Student: The target is the (S)-ureidoglycine aminohydrolase cupin domain-containing protein from Actinomycetes.

Target sequence: MTEVAVPVDRSAVDADSYEPFIVDDEAVGEVHWIRRSDIGGNGLTVGLWRAEPMEFAYPFTEDETIHVLEGRVEITLTAGSTIVLEPGDIASFAKGTDSTWKIVTAFKKLFVSIG

Starting nanobody, numbered sequentially along the chain: EVQLVESGGGLVQAGGSLRLFCAASGFTSSRSLNAWLRQAPGKRREWVADIFNNGFAKYADSVKDRFTISRDNAKNTVSLQMNSLKPEDTAIYFCARKDIKGQFVRLGNDKKYDYWGQGTQVTVSS

Tutor: All the structures and binding effects discussed here are computed predictions rather than measurements.

Student: True or false: with K58N, the binder no longer binds as well as the starting design.

Tutor: True, it is predicted to bind far less well. Binder K58 lies against target E55 and forms a salt bridge with it. Asparagine is shorter and uncharged, and the variant has no reliable bound pose, plausibly because that charge pair is gone. The starting design remains the current lead.

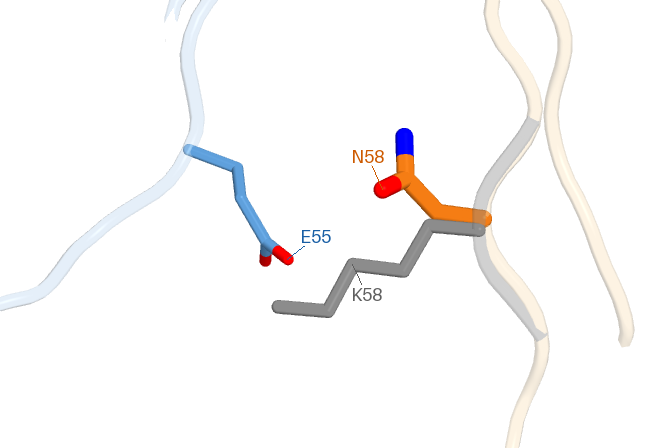
K58N laid onto the earlier pose near target E55, with the old side chain gray, the new one orange and target residues blue. Throughout, dashed lines are the polar contacts of just the one model drawn; the description keeps to bonds found in a majority of the models.

Student: How does F56S+V105F affect the thermodynamic favourability of binding?

Tutor: It goes down sharply in the prediction. Binder F56 rests on target T76 and T100, while binder V105 makes a backbone hydrogen bond with target A57. Serine removes an aromatic surface and phenylalanine may crowd the backbone pairing, but no dependable complex emerges, and neither substitution can be blamed alone.

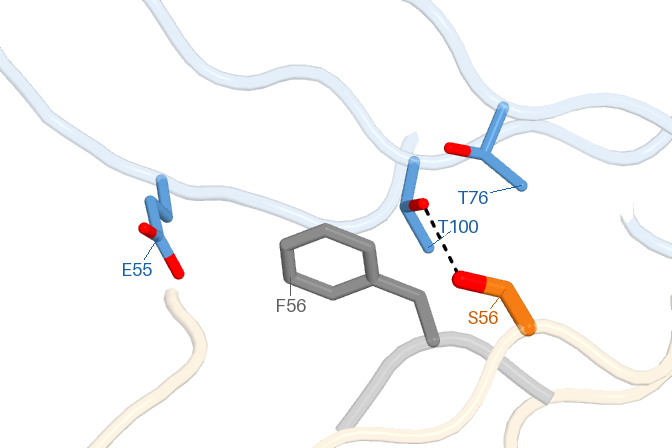
F56S beside target E55, T76 and T100.

Student: What does S32N+F104M do to affinity for the target?

Tutor: It raises predicted affinity greatly, and this variant becomes the current lead. Binder position 32 has no steady target contact before or after. Binder F104 sits in a hydrophobic patch of target F21, V23, V28, W49, F56 and Y58, and M104 keeps all of these but V23. Binder F56 also gains contact with target E55. Flexible methionine may fit the patch better than a rigid ring, though the two substitutions share the credit.

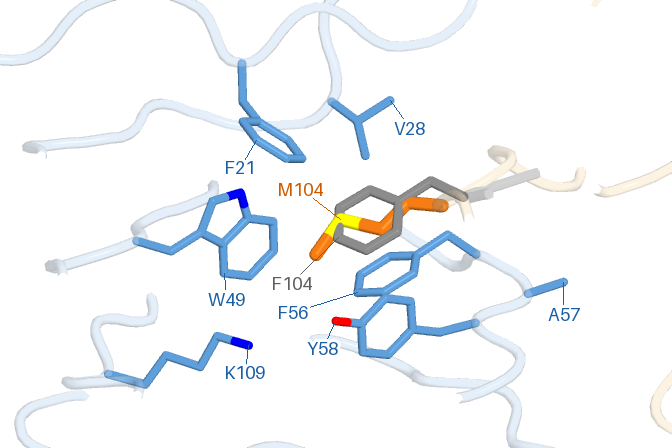
F104M among target F21, V28, W49, F56 and Y58.

Student: Is binding diminished in the F56W+K112P variant?

Tutor: Yes, predicted binding is greatly diminished. In the current lead, binder F56 lies against target E55 and T100, while binder K112 has no lasting target contact. The variant cannot be placed with confidence. Tryptophan might be too bulky for that strand surface, or proline might distort CDR3; this pair cannot separate the two.

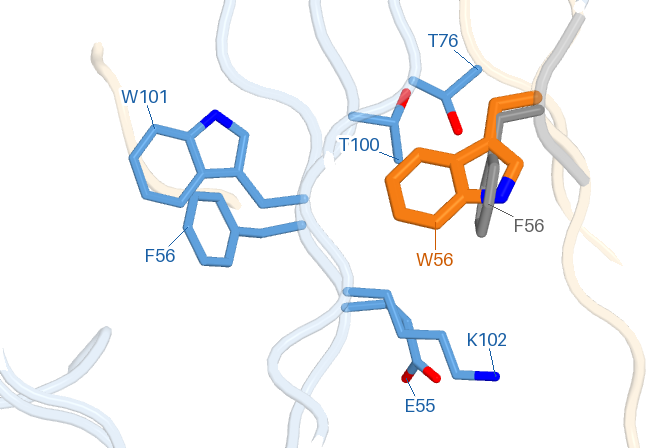
F56W laid onto the earlier pose near target E55, T76, T100 and K102.

Student: Tag the N32S+K58H variant as better, worse or a tie.

Tutor: Worse, as modelled. Binder position 32 still has no steady partner. Binder H58 touches target E55 and hydrogen-bonds to it, but the salt bridge is lost, as expected for a mostly neutral side chain. Binder R31 also loses target P59, G96 and D98. New links from binder G102 to target D24 and binder K111 to target E26 apparently do not compensate. The current lead keeps N32 and K58.

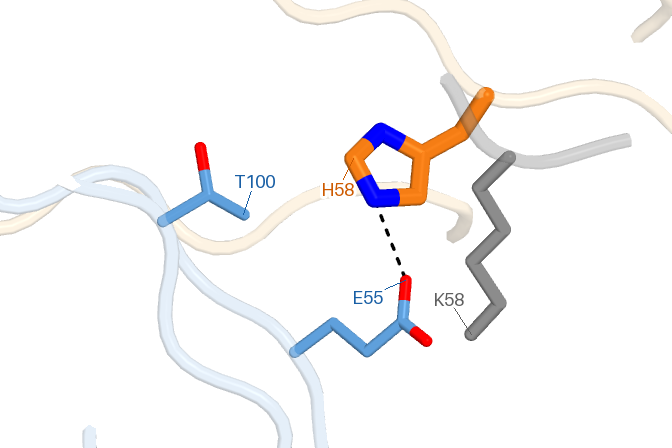
K58H beside target E55 and T100.

Student: Explain what F52L does to binding.

Tutor: It enhances predicted binding and joins the current lead. Binder F52 covers target A57, P59, D98 and S99, whereas L52 rests on target A57 and T100. Hydrogen bonds from binder R31 and N54 to the target backbone at G96 and T76 disappear, as does the contact of binder M104 with target W49. The smaller leucine may sit more comfortably, but the contacts alone do not explain the gain.

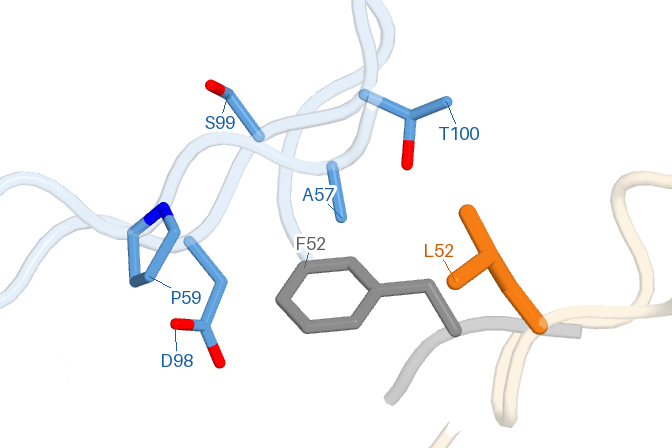
F52L beside target A57, P59, D98, S99 and T100.

Student: True or false: with Q103K+V105M, the binder falls behind the current lead.

Tutor: True, it is predicted to bind far less well. Binder Q103 touches target V23 and hydrogen-bonds to target D24; K103 gives up that bond and only grazes the surface. Binder M105 retains the backbone bond to target A57. Despite some new contacts elsewhere, CDR2 loosens: binder L52 and N54 lose target T100, and binder F56 loses target E55. Either substitution could contribute.

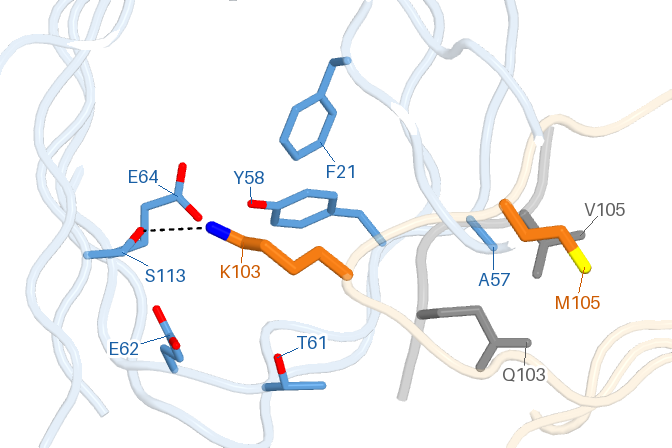
Q103K+V105M near target F21, A57, Y58, T61 and E62.

Student: How is the favourability of binding affected by L107Q?

Tutor: It drops steeply in the prediction. Binder L107 pairs its backbone with target E55 and nestles against target E55 and F56. Glutamine could offer the same backbone bond, yet no convincing pose is found, which suggests that leucine's nonpolar side chain matters too.

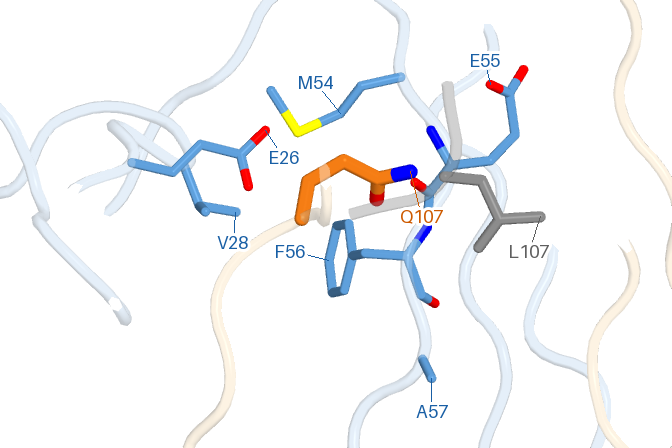
L107Q laid onto the earlier pose near target M54, E55, F56 and A57.

Student: What does Q103R do to affinity?

Tutor: It reduces predicted affinity greatly. Binder R103 leaves the glutamine's partners, target V23 and D24, for hydrogen bonds to target Y58 and S113 and a salt bridge with target E64. Meanwhile, binder K98 loses its salt bridge with target D24. The likely lesson is that these new polar contacts are worth less than the hold around D24.

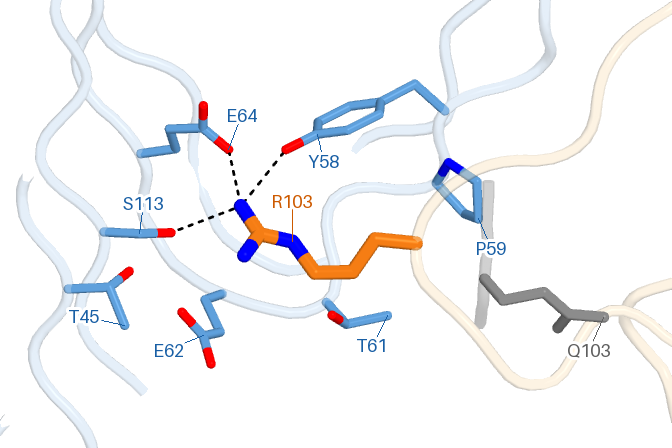
Q103R near target Y58, E64 and S113.

Student: Is binding diminished in the K58R variant?

Tutor: Yes, heavily, according to the prediction. Arginine keeps the positive charge, but binder R58 only brushes target E55, without lysine's salt bridge. The CDR2 contacts of binder L52 and N54 with target T100, and of binder F56 with target E55, go too, although CDR3 gains hydrogen bonds to target D24 and Y58. Charge alone seems insufficient here; lysine's shape probably matters as well.

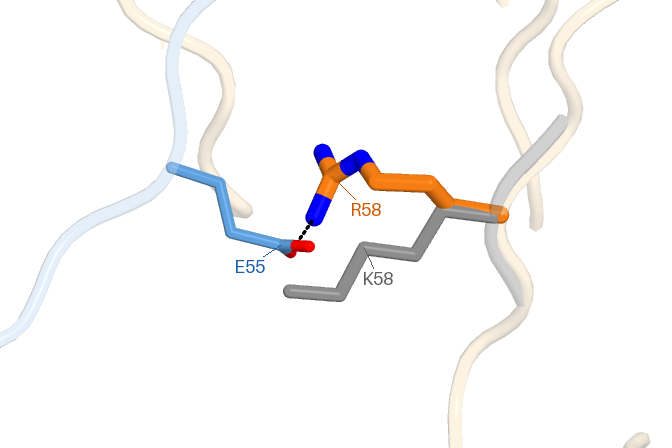
K58R beside target E55, with the old binder laid onto the new pose.

Student: Is the R106G variant better, worse or a tie?

Tutor: Far worse, as computed. Binder R106 lies along target E26 and M54 and forms a salt bridge with that glutamate. Glycine has no side chain to do either job and may also make the loop floppier. No trustworthy bound arrangement remains.

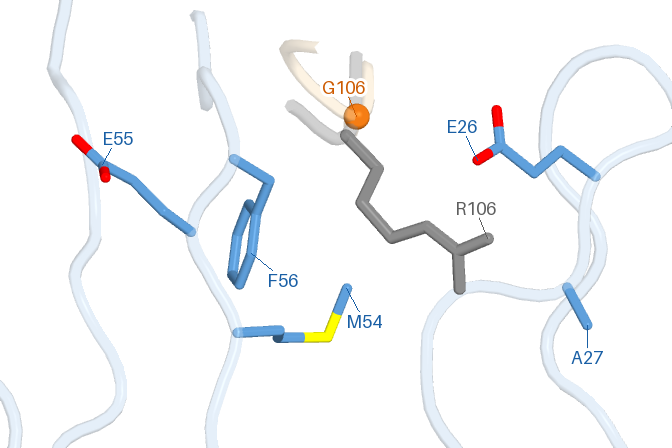
R106G near target E26, A27 and M54.

Student: Explain what R106K+L107F does to binding.

Tutor: It severely impairs predicted binding. Binder K106 touches target V28 and M54 but lacks arginine's salt bridge to target E26. Binder F107 keeps leucine's contacts and extends to target A57 and T100, while binder L52, N54 and F56 lose the same CDR2 contacts as with K58R. The larger ring may displace CDR2, but its effect cannot be separated from the lysine's.

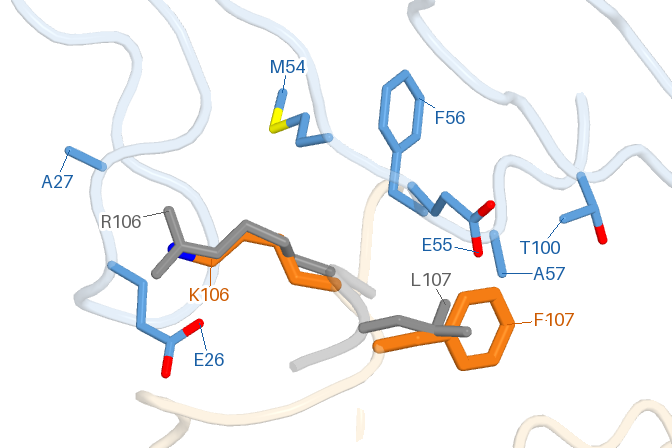
R106K+L107F near target E26, M54, E55, F56, A57 and T100.

Student: True or false: with R106Y+L107D, the binder no longer matches the current lead.

Tutor: True, it is expected to bind far less well, and its pose is unresolved. Tyrosine cannot replace the charge that binder R106 offers target E26. Aspartate puts a negative charge where binder L107 meets target E55 and F56. Both look unsuitable beside these acidic residues, though their shares are unknown.

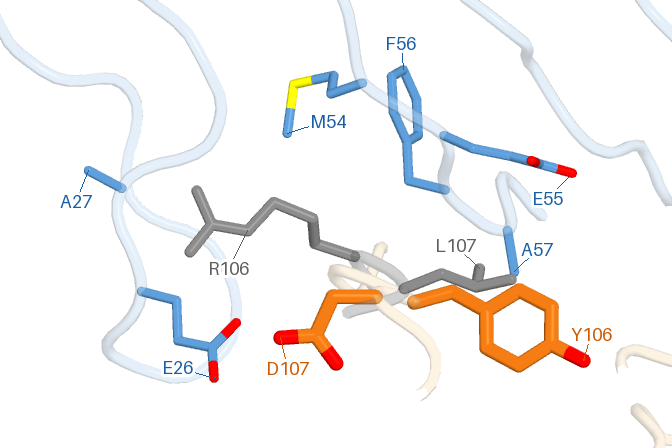
R106Y+L107D near target E26, M54, E55 and F56.

Student: How does L107K affect the favourability of binding?

Tutor: It falls a long way in the prediction, leaving no reliable pose. Lysine might seem a good partner for target E55, but binder L107 also lies against the aromatic target F56. Together with the glutamine result, this suggests that the position needs nonpolar packing more than a complementary charge.

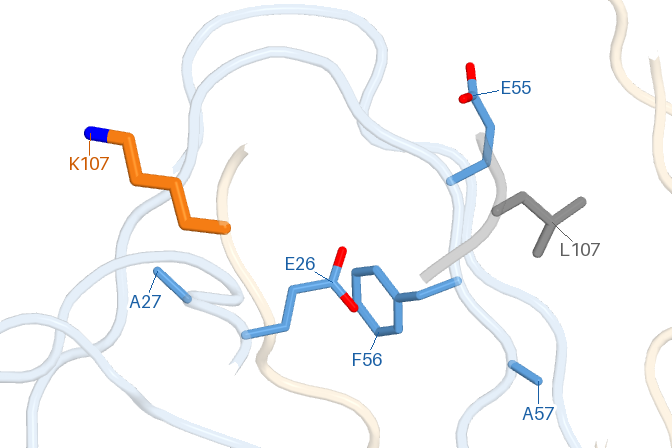
L107K laid onto the earlier pose near target E26, E55 and F56.

Student: What does K58H alone do to affinity?

Tutor: It reduces predicted affinity. Binder H58 offers target E55 a hydrogen bond in place of lysine's packing and salt bridge. CDR2 again loses contacts with target T100 and E55, while the backbone of binder K101 and G102 bonds to target D24. Histidine is thus unfavourable even without N32S, probably because it replaces the charge pair poorly.

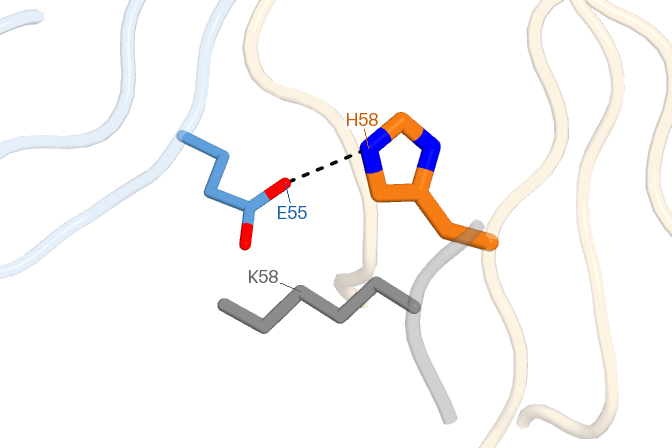
K58H beside target E55.

Student: Is binding diminished when K58N is made in the current lead?

Tutor: Yes, predicted binding is diminished, though less drastically than in the starting design. Binder N58 scarcely reaches target E55, and the surrounding contacts shift as they do with histidine. No replacement tried here shows lysine's salt bridge, which points to that interaction as the important one.

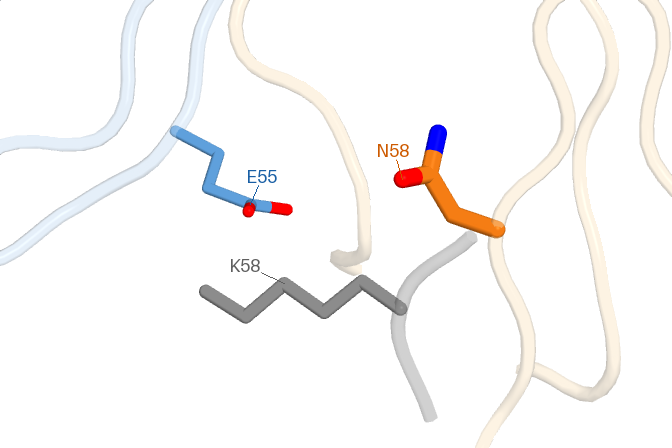
K58N beside target E55.

Student: Tag R31V as better, worse or a tie.

Tutor: Worse, by a wide predicted margin. Binder R31, in CDR1, forms a salt bridge with target D98, whereas the short, neutral valine makes only glancing contact. No other contact changes, so losing that charge pair is the likely cause.

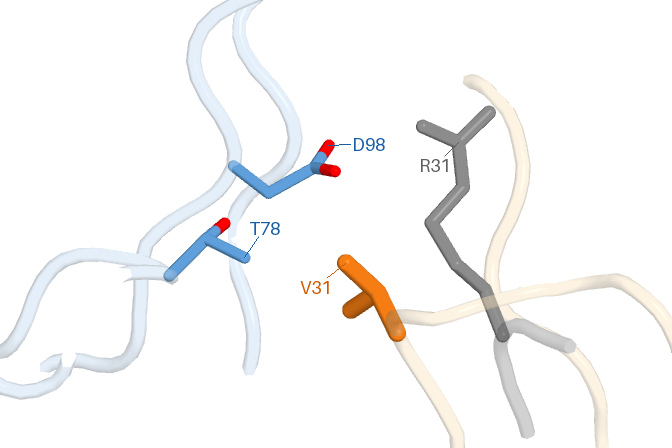
R31V near target T78 and D98.

Student: Explain what K112P alone does to binding.

Tutor: It enhances predicted binding and enters the current lead. Neither lysine nor proline at binder position 112 steadily touches the target, so direct contacts do not explain this. Proline may help hold CDR3 in its binding shape. The result also casts suspicion on the tryptophan in F56W+K112P, although that variant lacks F52L.

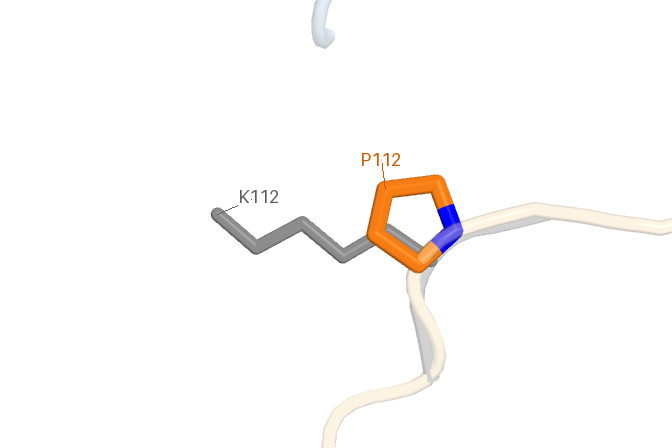
K112P, with no target residue close enough to be drawn.

Student: Which design is best overall?

Tutor: The one carrying S32N+F52L+F104M+K112P. It is predicted to bind far better than the starting design, with a confidently modelled interface.

Final sequence: EVQLVESGGGLVQAGGSLRLFCAASGFTSSRNLNAWLRQAPGKRREWVADILNNGFAKYADSVKDRFTISRDNAKNTVSLQMNSLKPEDTAIYFCARKDIKGQMVRLGNDKPYDYWGQGTQVTVSS

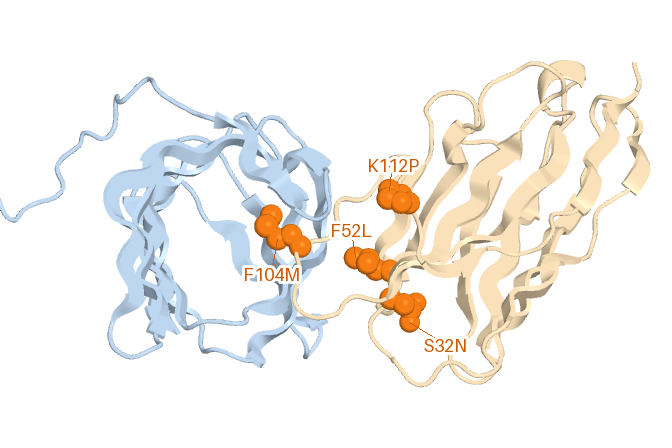
The whole final complex, with the target pale blue, the binder pale orange and side chains that differ from the start as orange spheres.

Student: What does this target want from a binder?

Tutor: The predictions favour a CDR3 that pairs with a target strand, through backbone bonds from binder V105 and L107 to target A57 and E55. Alongside, binder position 104 supplies a hydrophobic side chain to target F21, V23, V28, F56 and Y58; methionine does well there, in company with binder N32. Leucine suits binder position 107, where polar or charged replacements fare badly.

Around that core, the target's acidic residues favour particular partners: binder R31 for target D98, binder K58 for target E55, binder R106 beside target E26, and binder Q103 and K98 for target D24. In CDR2, binder L52, N54 and F56 gather around target T100, with leucine preferred to phenylalanine at 52. Proline is favoured at binder position 112 without any steady contact.

The predictions argue against stripping those charges, putting a long basic side chain at binder position 103, or assuming that lysine and arginine are interchangeable. Shrinking or enlarging binder F56, or enlarging binder V105, also looks risky, although that evidence comes only from paired substitutions.